# Mutating a minibinder against bacterial Endonuclease V

The target is bacterial Endonuclease V.

Target sequence: MILAIDVAYTDNSAQVAGVVFESWASSVVLNHYLITIKPIADYESGQFYKRELPCILTLLDLVKEPIDMIVIDGYVYLGAEQTAGLGQHLYVALVDKIPVIGVAKNEFRGTPKEFEILRGQSVKPLYVSAIGIELVQAKHNVQSMYGKYRIPELLKQVDRLSRTTQK

Starting binder: RAIVRLGGRELRMDDRRITVVPLQLSDTRLRFFVFVENLRTGEPPEILAAEVEIDSPDELERIRASLRALRAGGPDAELVLE

Folding the sequences together gives this model.
Amino acid sequence: MILAIDVAYTDNSAQVAGVVFESWASSVVLNHYLITIKPIADYESGQFYKRELPCILTLLDLVKEPIDMIVIDGYVYLGAEQTAGLGQHLYVALVDKIPVIGVAKNEFRGTPKEFEILRGQSVKPLYVSAIGIELVQAKHNVQSMYGKYRIPELLKQVDRLSRTTQK
Amino acid sequence: RAIVRLGGRELRMDDRRITVVPLQLSDTRLRFFVFVENLRTGEPPEILAAEVEIDSPDELERIRASLRALRAGGPDAELVLE
């Protein structure tokens, strides 16, 4: 099954959302997860992944479905140098290696053109990167996702879920 | 009580950067992630995790104070959890 993850930050907390779906073209969520995490104290943050990766790993411990593909909002590799991004750090951190596809909404400086896909009638691309799966296949998978617009509908749903105020 | 030593060994800040990321999962549960970077080699960081249960607001405040002291301490600072 495929797990899409997104994290939203508020004043003093992070909300981590996950949606599980069976196939790339699915229009329905099989299951979803939402947790709220509060940071206790300031921590030395030199890199963005040190803030988000702990949240993602904590959500993964709760997921009950057998996941064979993870999608994140961001990059696996960054820029022209292809330095490690959030997705690469996630993949390395997994005990059982699960392929990671990064789908970014905004260009990182120097991102190679081969990482771009166009969906719907949009002239603004999505930026696809991957580890544990070939890039060509990852781009095909994201291209095939349900929806008429630039951003796949299930990725919109996980983003919306991460922003939902809990009671 | 828990005493957490980084990687089961005392680490120096010569060629290492240690980042402690505390997460509060609930009123009674904390999870700590510790990133150990080798600045000489640039290898992917080692990631250590530990979970601690807290029994009272006083214990939570003691943990917060320890984390502030750790951040302000030099390269040999240690985190002690009880």

The structures and binding effects described here came from computer prediction, so they are plausible estimates rather than measurements.

## Pro22→Ala

The binder mutation Pro22→Ala was predicted to be advantageous, and this mutant became the incumbent, the design to beat. Proline, in the binder's third strand, had rested against target Ile40 and Tyr43. Alanine gave up the Tyr43 contact but stayed against Ile40 and formed a backbone hydrogen bond with it. Proline has no backbone NH to donate, so the gain probably came from better pairing of the two main chains.

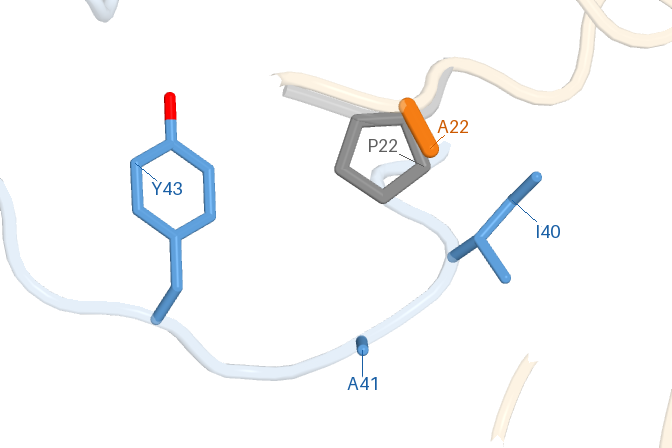
Pro22→Ala near target Ile40, Ala41 and Tyr43, with the old side chain in gray, the new one in orange and target residues in blue. Throughout, dashed lines are the polar contacts of just the one model drawn; the description keeps to bonds found in a majority of the models.

## Arg17→Lys

Arg17→Lys scored level with the incumbent and was not kept. Both side chains, on the binder's third strand, placed a positive charge near target Lys50, so any repulsion presumably remained.

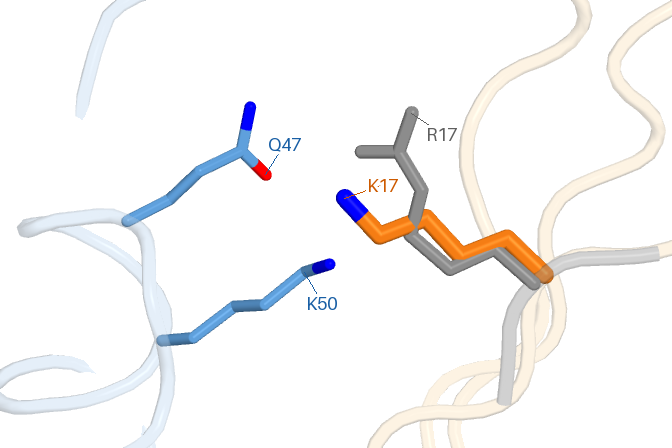
Arg17→Lys beside target Gln47 and Lys50.

## Ala22→Trp

With Ala22→Trp, binding was predicted to weaken, and alanine stayed. Tryptophan lost the hydrogen bond and side-chain contact with target Ile40 and only grazed Asp42. The binder shifted: its residues 23 to 25 lost their hold on target Ile37 and Lys38, while residues 4 to 6 met target Lys38, Pro39 and Tyr43. The large ring apparently did not fit where the backbones approached closely.

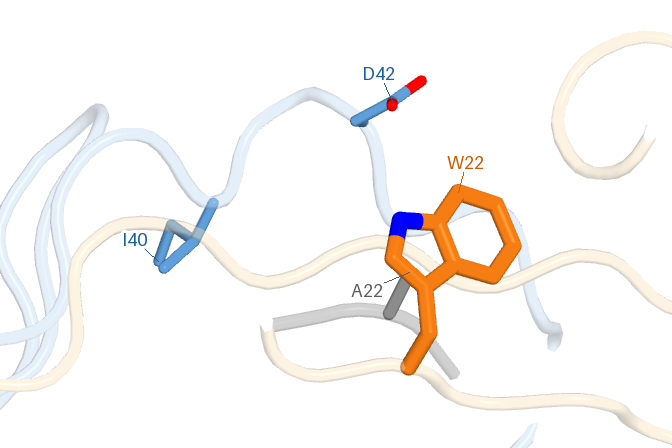
Ala22→Trp with target Ile40 and Asp42.

## Leu30→Val / Asn38→Asp / Asp58→Ala

The mutant Leu30→Val / Asn38→Asp / Asp58→Ala scored above the incumbent and replaced it. Valine, in the binder's fourth strand, lay against target Ile40 just as leucine had. Binder positions 38 and 58 had no lasting contact with the target before or after. Valine is well suited to strands and alanine to helices, such as the one holding position 58, but the contacts did not explain the gain or single out a mutation.

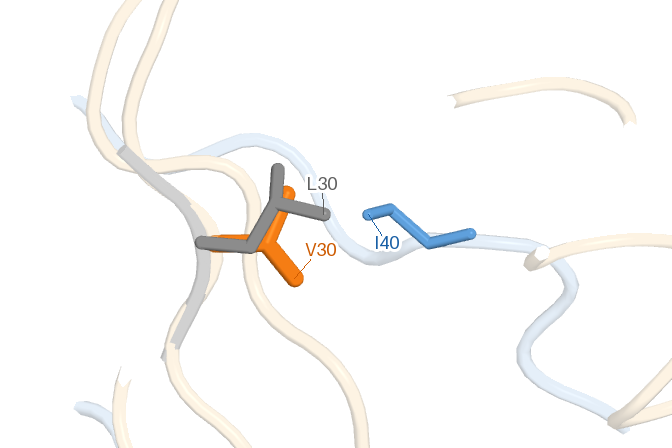
Leu30→Val next to target Ile40.

## Leu23→Tyr / Arg31→Gly / Leu60→Trp

Leu23→Tyr / Arg31→Gly / Leu60→Trp was predicted to be severely damaging and was discarded. No reliable binding mode emerged. In the incumbent, binder Leu23 nestled among target Ile37, Pro39, Pro54 and Cys55, binder Arg31 formed a salt bridge with target Asp61, and binder Leu60 touched target Ile40. The aromatic rings may have crowded these hydrophobic sites, and glycine could not supply the charge, but their separate effects were unknown.

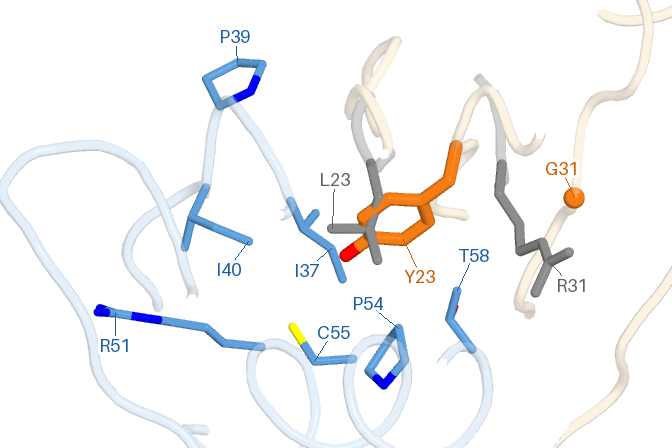
Leu23→Tyr and Arg31→Gly with target residues including Ile37, Pro39, Pro54, Cys55 and Thr58.

## Ala22→Thr / Glu37→Ser / Leu60→Phe

Combining Ala22→Thr / Glu37→Ser / Leu60→Phe gave a mutant that scored far below the incumbent and was dropped. Threonine preserved the backbone bond to target Ile40, and phenylalanine still touched that residue, but binder Val30 no longer did. Serine lost the salt bridge from binder Glu37 to target Lys50. New contacts, from binder Val21 to target Tyr43 and binder Arg31 to target Thr58, did not compensate. Crowding around Ile40, the missing charge, or both could have been responsible.

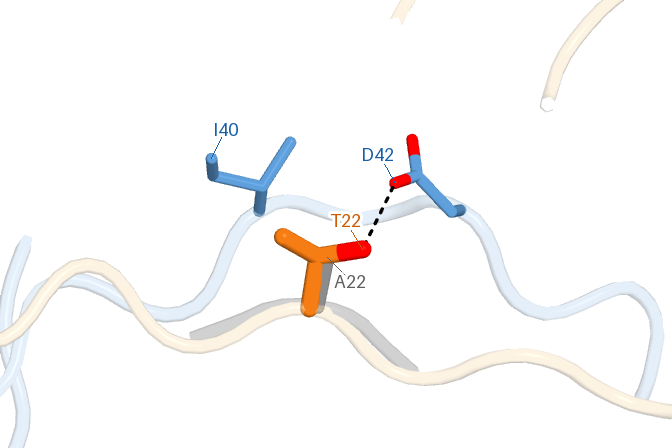
Ala22→Thr alongside target Ile40 and Asp42.

## Leu23→Ile / Gln24→Met / Leu67→Gln

Leu23→Ile / Gln24→Met / Leu67→Gln was predicted to weaken binding greatly, so the incumbent stood. Isoleucine kept target Ile37 and reached Thr58, but left Pro39, Pro54 and Cys55. Methionine retained the backbone bond to target Lys38 while otherwise losing contact with it. Polar glutamine, in the binder's first helix, only brushed target Ile40 and Ala41, where leucine had sat firmly. Binder Leu25 and Leu60 also lost contacts, suggesting a general loosening of the hydrophobic interface.

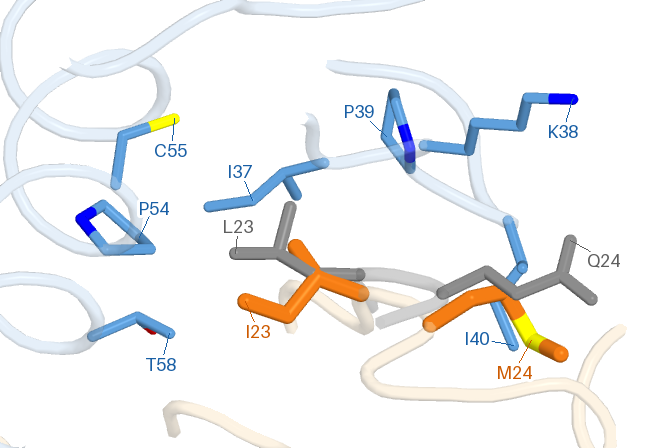
Leu23→Ile and Gln24→Met along target Ile37, Lys38, Pro39 and Ile40, with Pro54, Cys55 and Thr58.

## Arg17→Thr

Arg17→Thr was predicted to be tolerated, with no advantage, and was not adopted. Arginine had only skimmed target Gln47 and Lys50, and threonine made no persistent contact. Since neither keeping nor removing the positive charge changed the outcome, binder position 17 appeared peripheral.

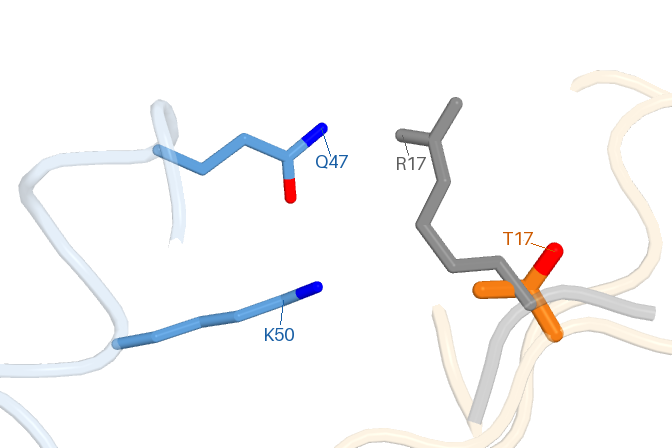
Arg17→Thr near target Gln47 and Lys50.

## Ala22→Val / Gln24→Tyr / Arg31→Gln

The Ala22→Val / Gln24→Tyr / Arg31→Gln mutant scored far below the incumbent and was set aside. Its placement on the target was too uncertain to read new contacts. Binder Ala22 and Gln24 had paired their backbones with target Ile40 and Lys38, and bulkier side chains may have disturbed that pairing. Neutral glutamine also could not replace the salt bridge from binder Arg31 to target Asp61.

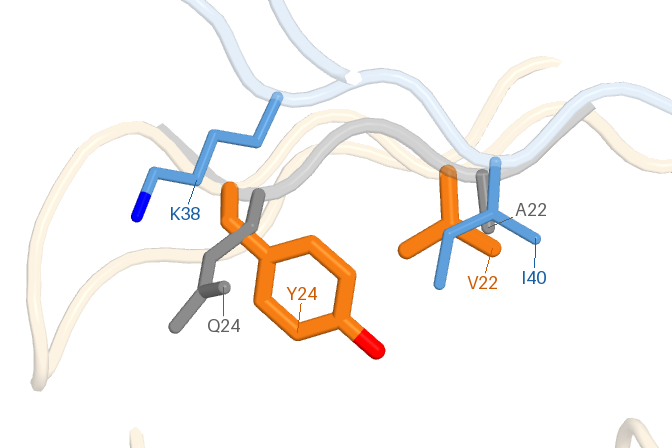
Gln24→Tyr and Ala22→Val with target Lys38 and Ile40.

## Ile3→Val / Pro44→Leu / Gly74→Glu

For Ile3→Val / Pro44→Leu / Gly74→Glu, predicted binding was essentially unchanged, and the incumbent remained. Proline, in a binder loop, had lightly touched target Gln88 and Val92. Leucine settled against both and reached Ala84. Binder positions 3 and 74 stayed clear of the target. The added contact either mattered little here or was offset by the other mutations.

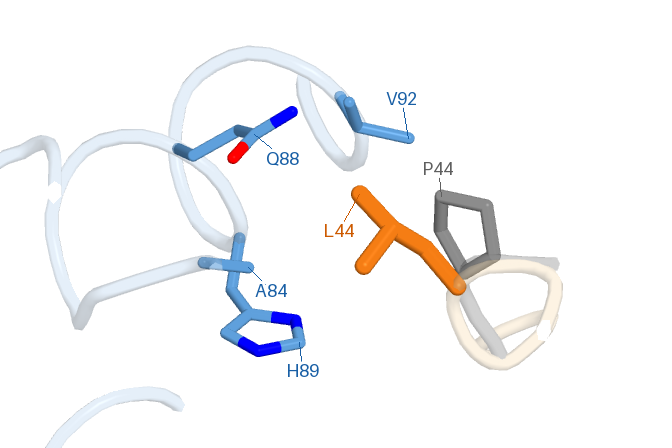
Pro44→Leu facing target Ala84, Gln88, His89 and Val92.

## Arg31→Met

On its own, Arg31→Met was predicted to be damaging, and arginine was retained. Methionine is long and flexible but uncharged, and it lost the salt bridge to target Asp61 without finding another partner. This isolated mutation pointed to the value of that charge pair, whose loss may also have contributed to the results with glycine and glutamine at this position.

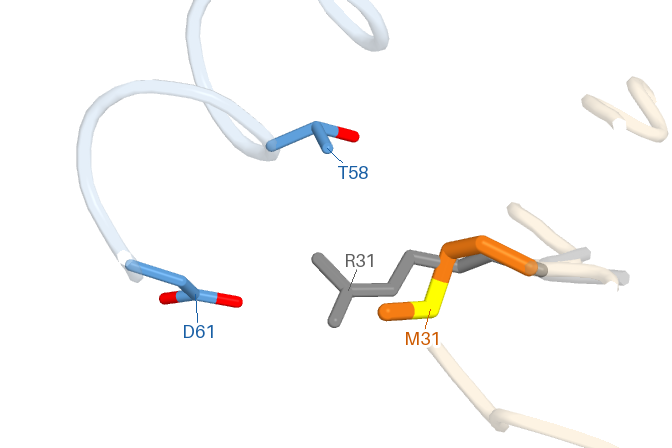
Arg31→Met beside target Thr58 and Asp61.

## Ala22→Ile / Leu25→Ile / Val30→Ile

Ala22→Ile / Leu25→Ile / Val30→Ile scored below the incumbent and was not carried forward. Binder Ile22 made backbone bonds to target Ala41 as well as Ile40, and binder Ile30 still touched target Ile40. However, binder Ile25 kept target Ile37 while losing Thr58, and binder Gln24 lost side-chain contact with target Lys38. Contacts gained with target Asp42, Glu44 and Thr58 elsewhere did not make up the difference. Branching close to the backbone may have fitted poorly, though no one isoleucine could be blamed.

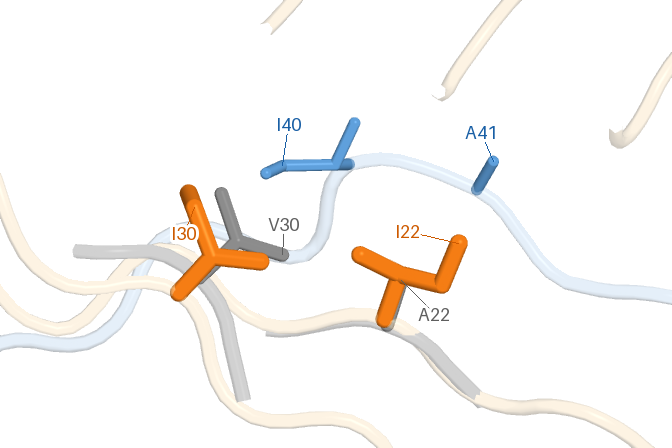
Ala22→Ile and Val30→Ile near target Ile40 and Ala41.

## Val30→Gln / Phe35→Tyr / Glu37→Leu

Val30→Gln / Phe35→Tyr / Glu37→Leu was predicted to be highly damaging and was rejected, having yielded no dependable complex. All three positions lay on the binder's fourth strand. Valine had touched target Ile40, phenylalanine had covered target Tyr49, Lys50 and Pro54, and glutamate had paired with Lys50. The mutant put polar groups at largely hydrophobic contacts and removed a complementary charge, any of which could have been costly.

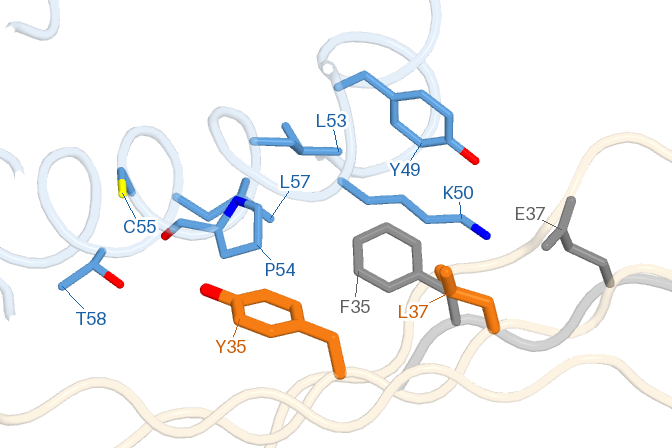
Phe35→Tyr and Glu37→Leu, overlaid on the earlier design's pose, with target residues including Tyr49, Lys50 and Pro54.

## Pro44→Leu / Arg68→Glu / Leu81→Ile

Pro44→Leu / Arg68→Glu / Leu81→Ile was predicted to strengthen binding and became the incumbent. Where proline had made glancing contact, binder Leu44 lay against target Ala84, Gln88, His89 and Val92. Binder positions 68 and 81 made no regular target contact. The salt bridge from binder Glu37 to target Lys50 disappeared, so it was apparently dispensable. Leucine's greater reach was a plausible benefit, but the earlier mutant containing it had only tied, so it could not take sole credit.

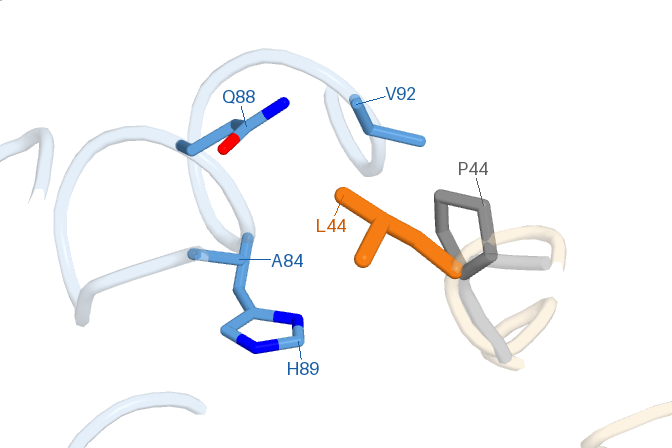
Pro44→Leu against target Ala84, Gln88, His89 and Val92.

## Arg17→Lys / Ala50→Gly / Ile63→Val

The Arg17→Lys / Ala50→Gly / Ile63→Val mutant scored below the incumbent, which stayed in place. Lysine brought a positive charge near target Lys50, where arginine now had no stable contact. Binder Val63 met target Ile40 more fully than isoleucine had, and binder Glu37 regained its salt bridge. The contacts did not clearly explain the decline, since Arg17→Lys alone had been neutral earlier. Glycine, away from the target, may have loosened the binder's fifth strand.

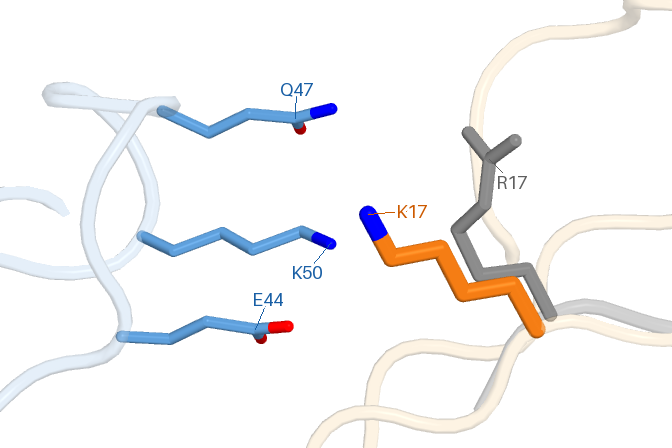
Arg17→Lys with target Glu44, Gln47 and Lys50.

## Gly7→Asn / Met13→Ala / Leu67→Val

Gly7→Asn / Met13→Ala / Leu67→Val was predicted to be advantageous and took over as incumbent. Valine preserved leucine's contacts with target Ala41 and Asp42 using a smaller side chain. Alanine gave up the contact between binder loop residue Met13 and target Tyr43, and binder position 7 remained off the interface. Binder Gln24 also lost side-chain contact with target Lys38. Less bulk may have allowed better seating, but the contacts offered no clear cause.

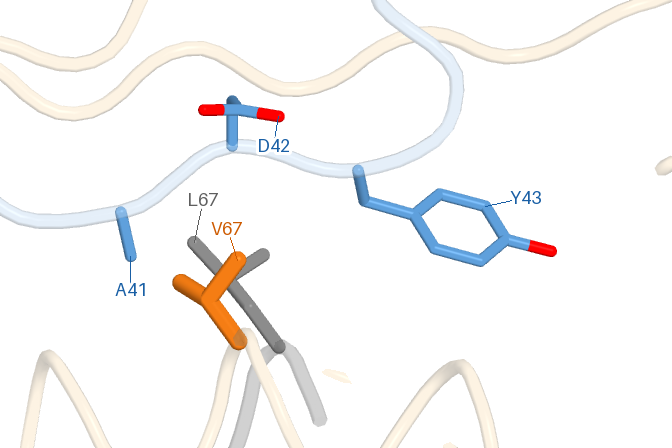
Leu67→Val beside target Ala41, Asp42 and Tyr43.

## The resulting design

That mutant was the best overall, scoring far above the starting binder with a confidently predicted interface. It carried Gly7→Asn / Met13→Ala / Pro22→Ala / Leu30→Val / Asn38→Asp / Pro44→Leu / Asp58→Ala / Leu67→Val / Arg68→Glu / Leu81→Ile.

Final binder: RAIVRLNGRELRADDRRITVVALQLSDTRVRFFVFVEDLRTGELPEILAAEVEIDSPAELERIRASVEALRAGGPDAELVIE

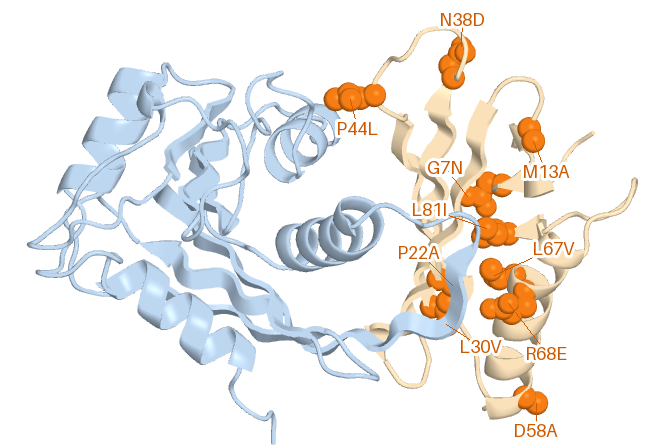
The whole final complex, with the target in pale blue, the binder in pale orange and side chains that differ from the start as orange spheres.

## What this target wants from a binder

The predictions favored a binder strand paired with the target's strand from Lys38 to Tyr43, through backbone hydrogen bonds from binder Val20, Ala22 and Gln24. Position 22 did best as alanine, which is small and has a free NH. Proline and tryptophan fared worse there, as did every combination containing threonine, valine or isoleucine at that site.

Around this pairing, the predictions favored hydrophobic side chains of moderate size. Binder Leu23 and Leu25 covered target Ile37, while binder Val30 and Leu60 met target Ile40, and binder Val67 lay on target Ala41 and Asp42. Binder Phe33 and Phe35 rested on the target helix around Pro54, and binder Leu44 reached the patch around target Val92. Most of these preferences came from combined mutations or untouched positions, so they remained tentative.

The best-supported charge pair was binder Arg31 with target Asp61. In the final model, binder Arg71 also paired with target Asp42, and binder Thr19 hydrogen-bonded to target Glu44 and Lys50, whereas position 17 seemed permissive. The predictions argued against removing the charge at binder position 31 or crowding the paired strand and, less certainly, against large rings at positions 23 and 60 or polar replacements at 30, 35 and 67.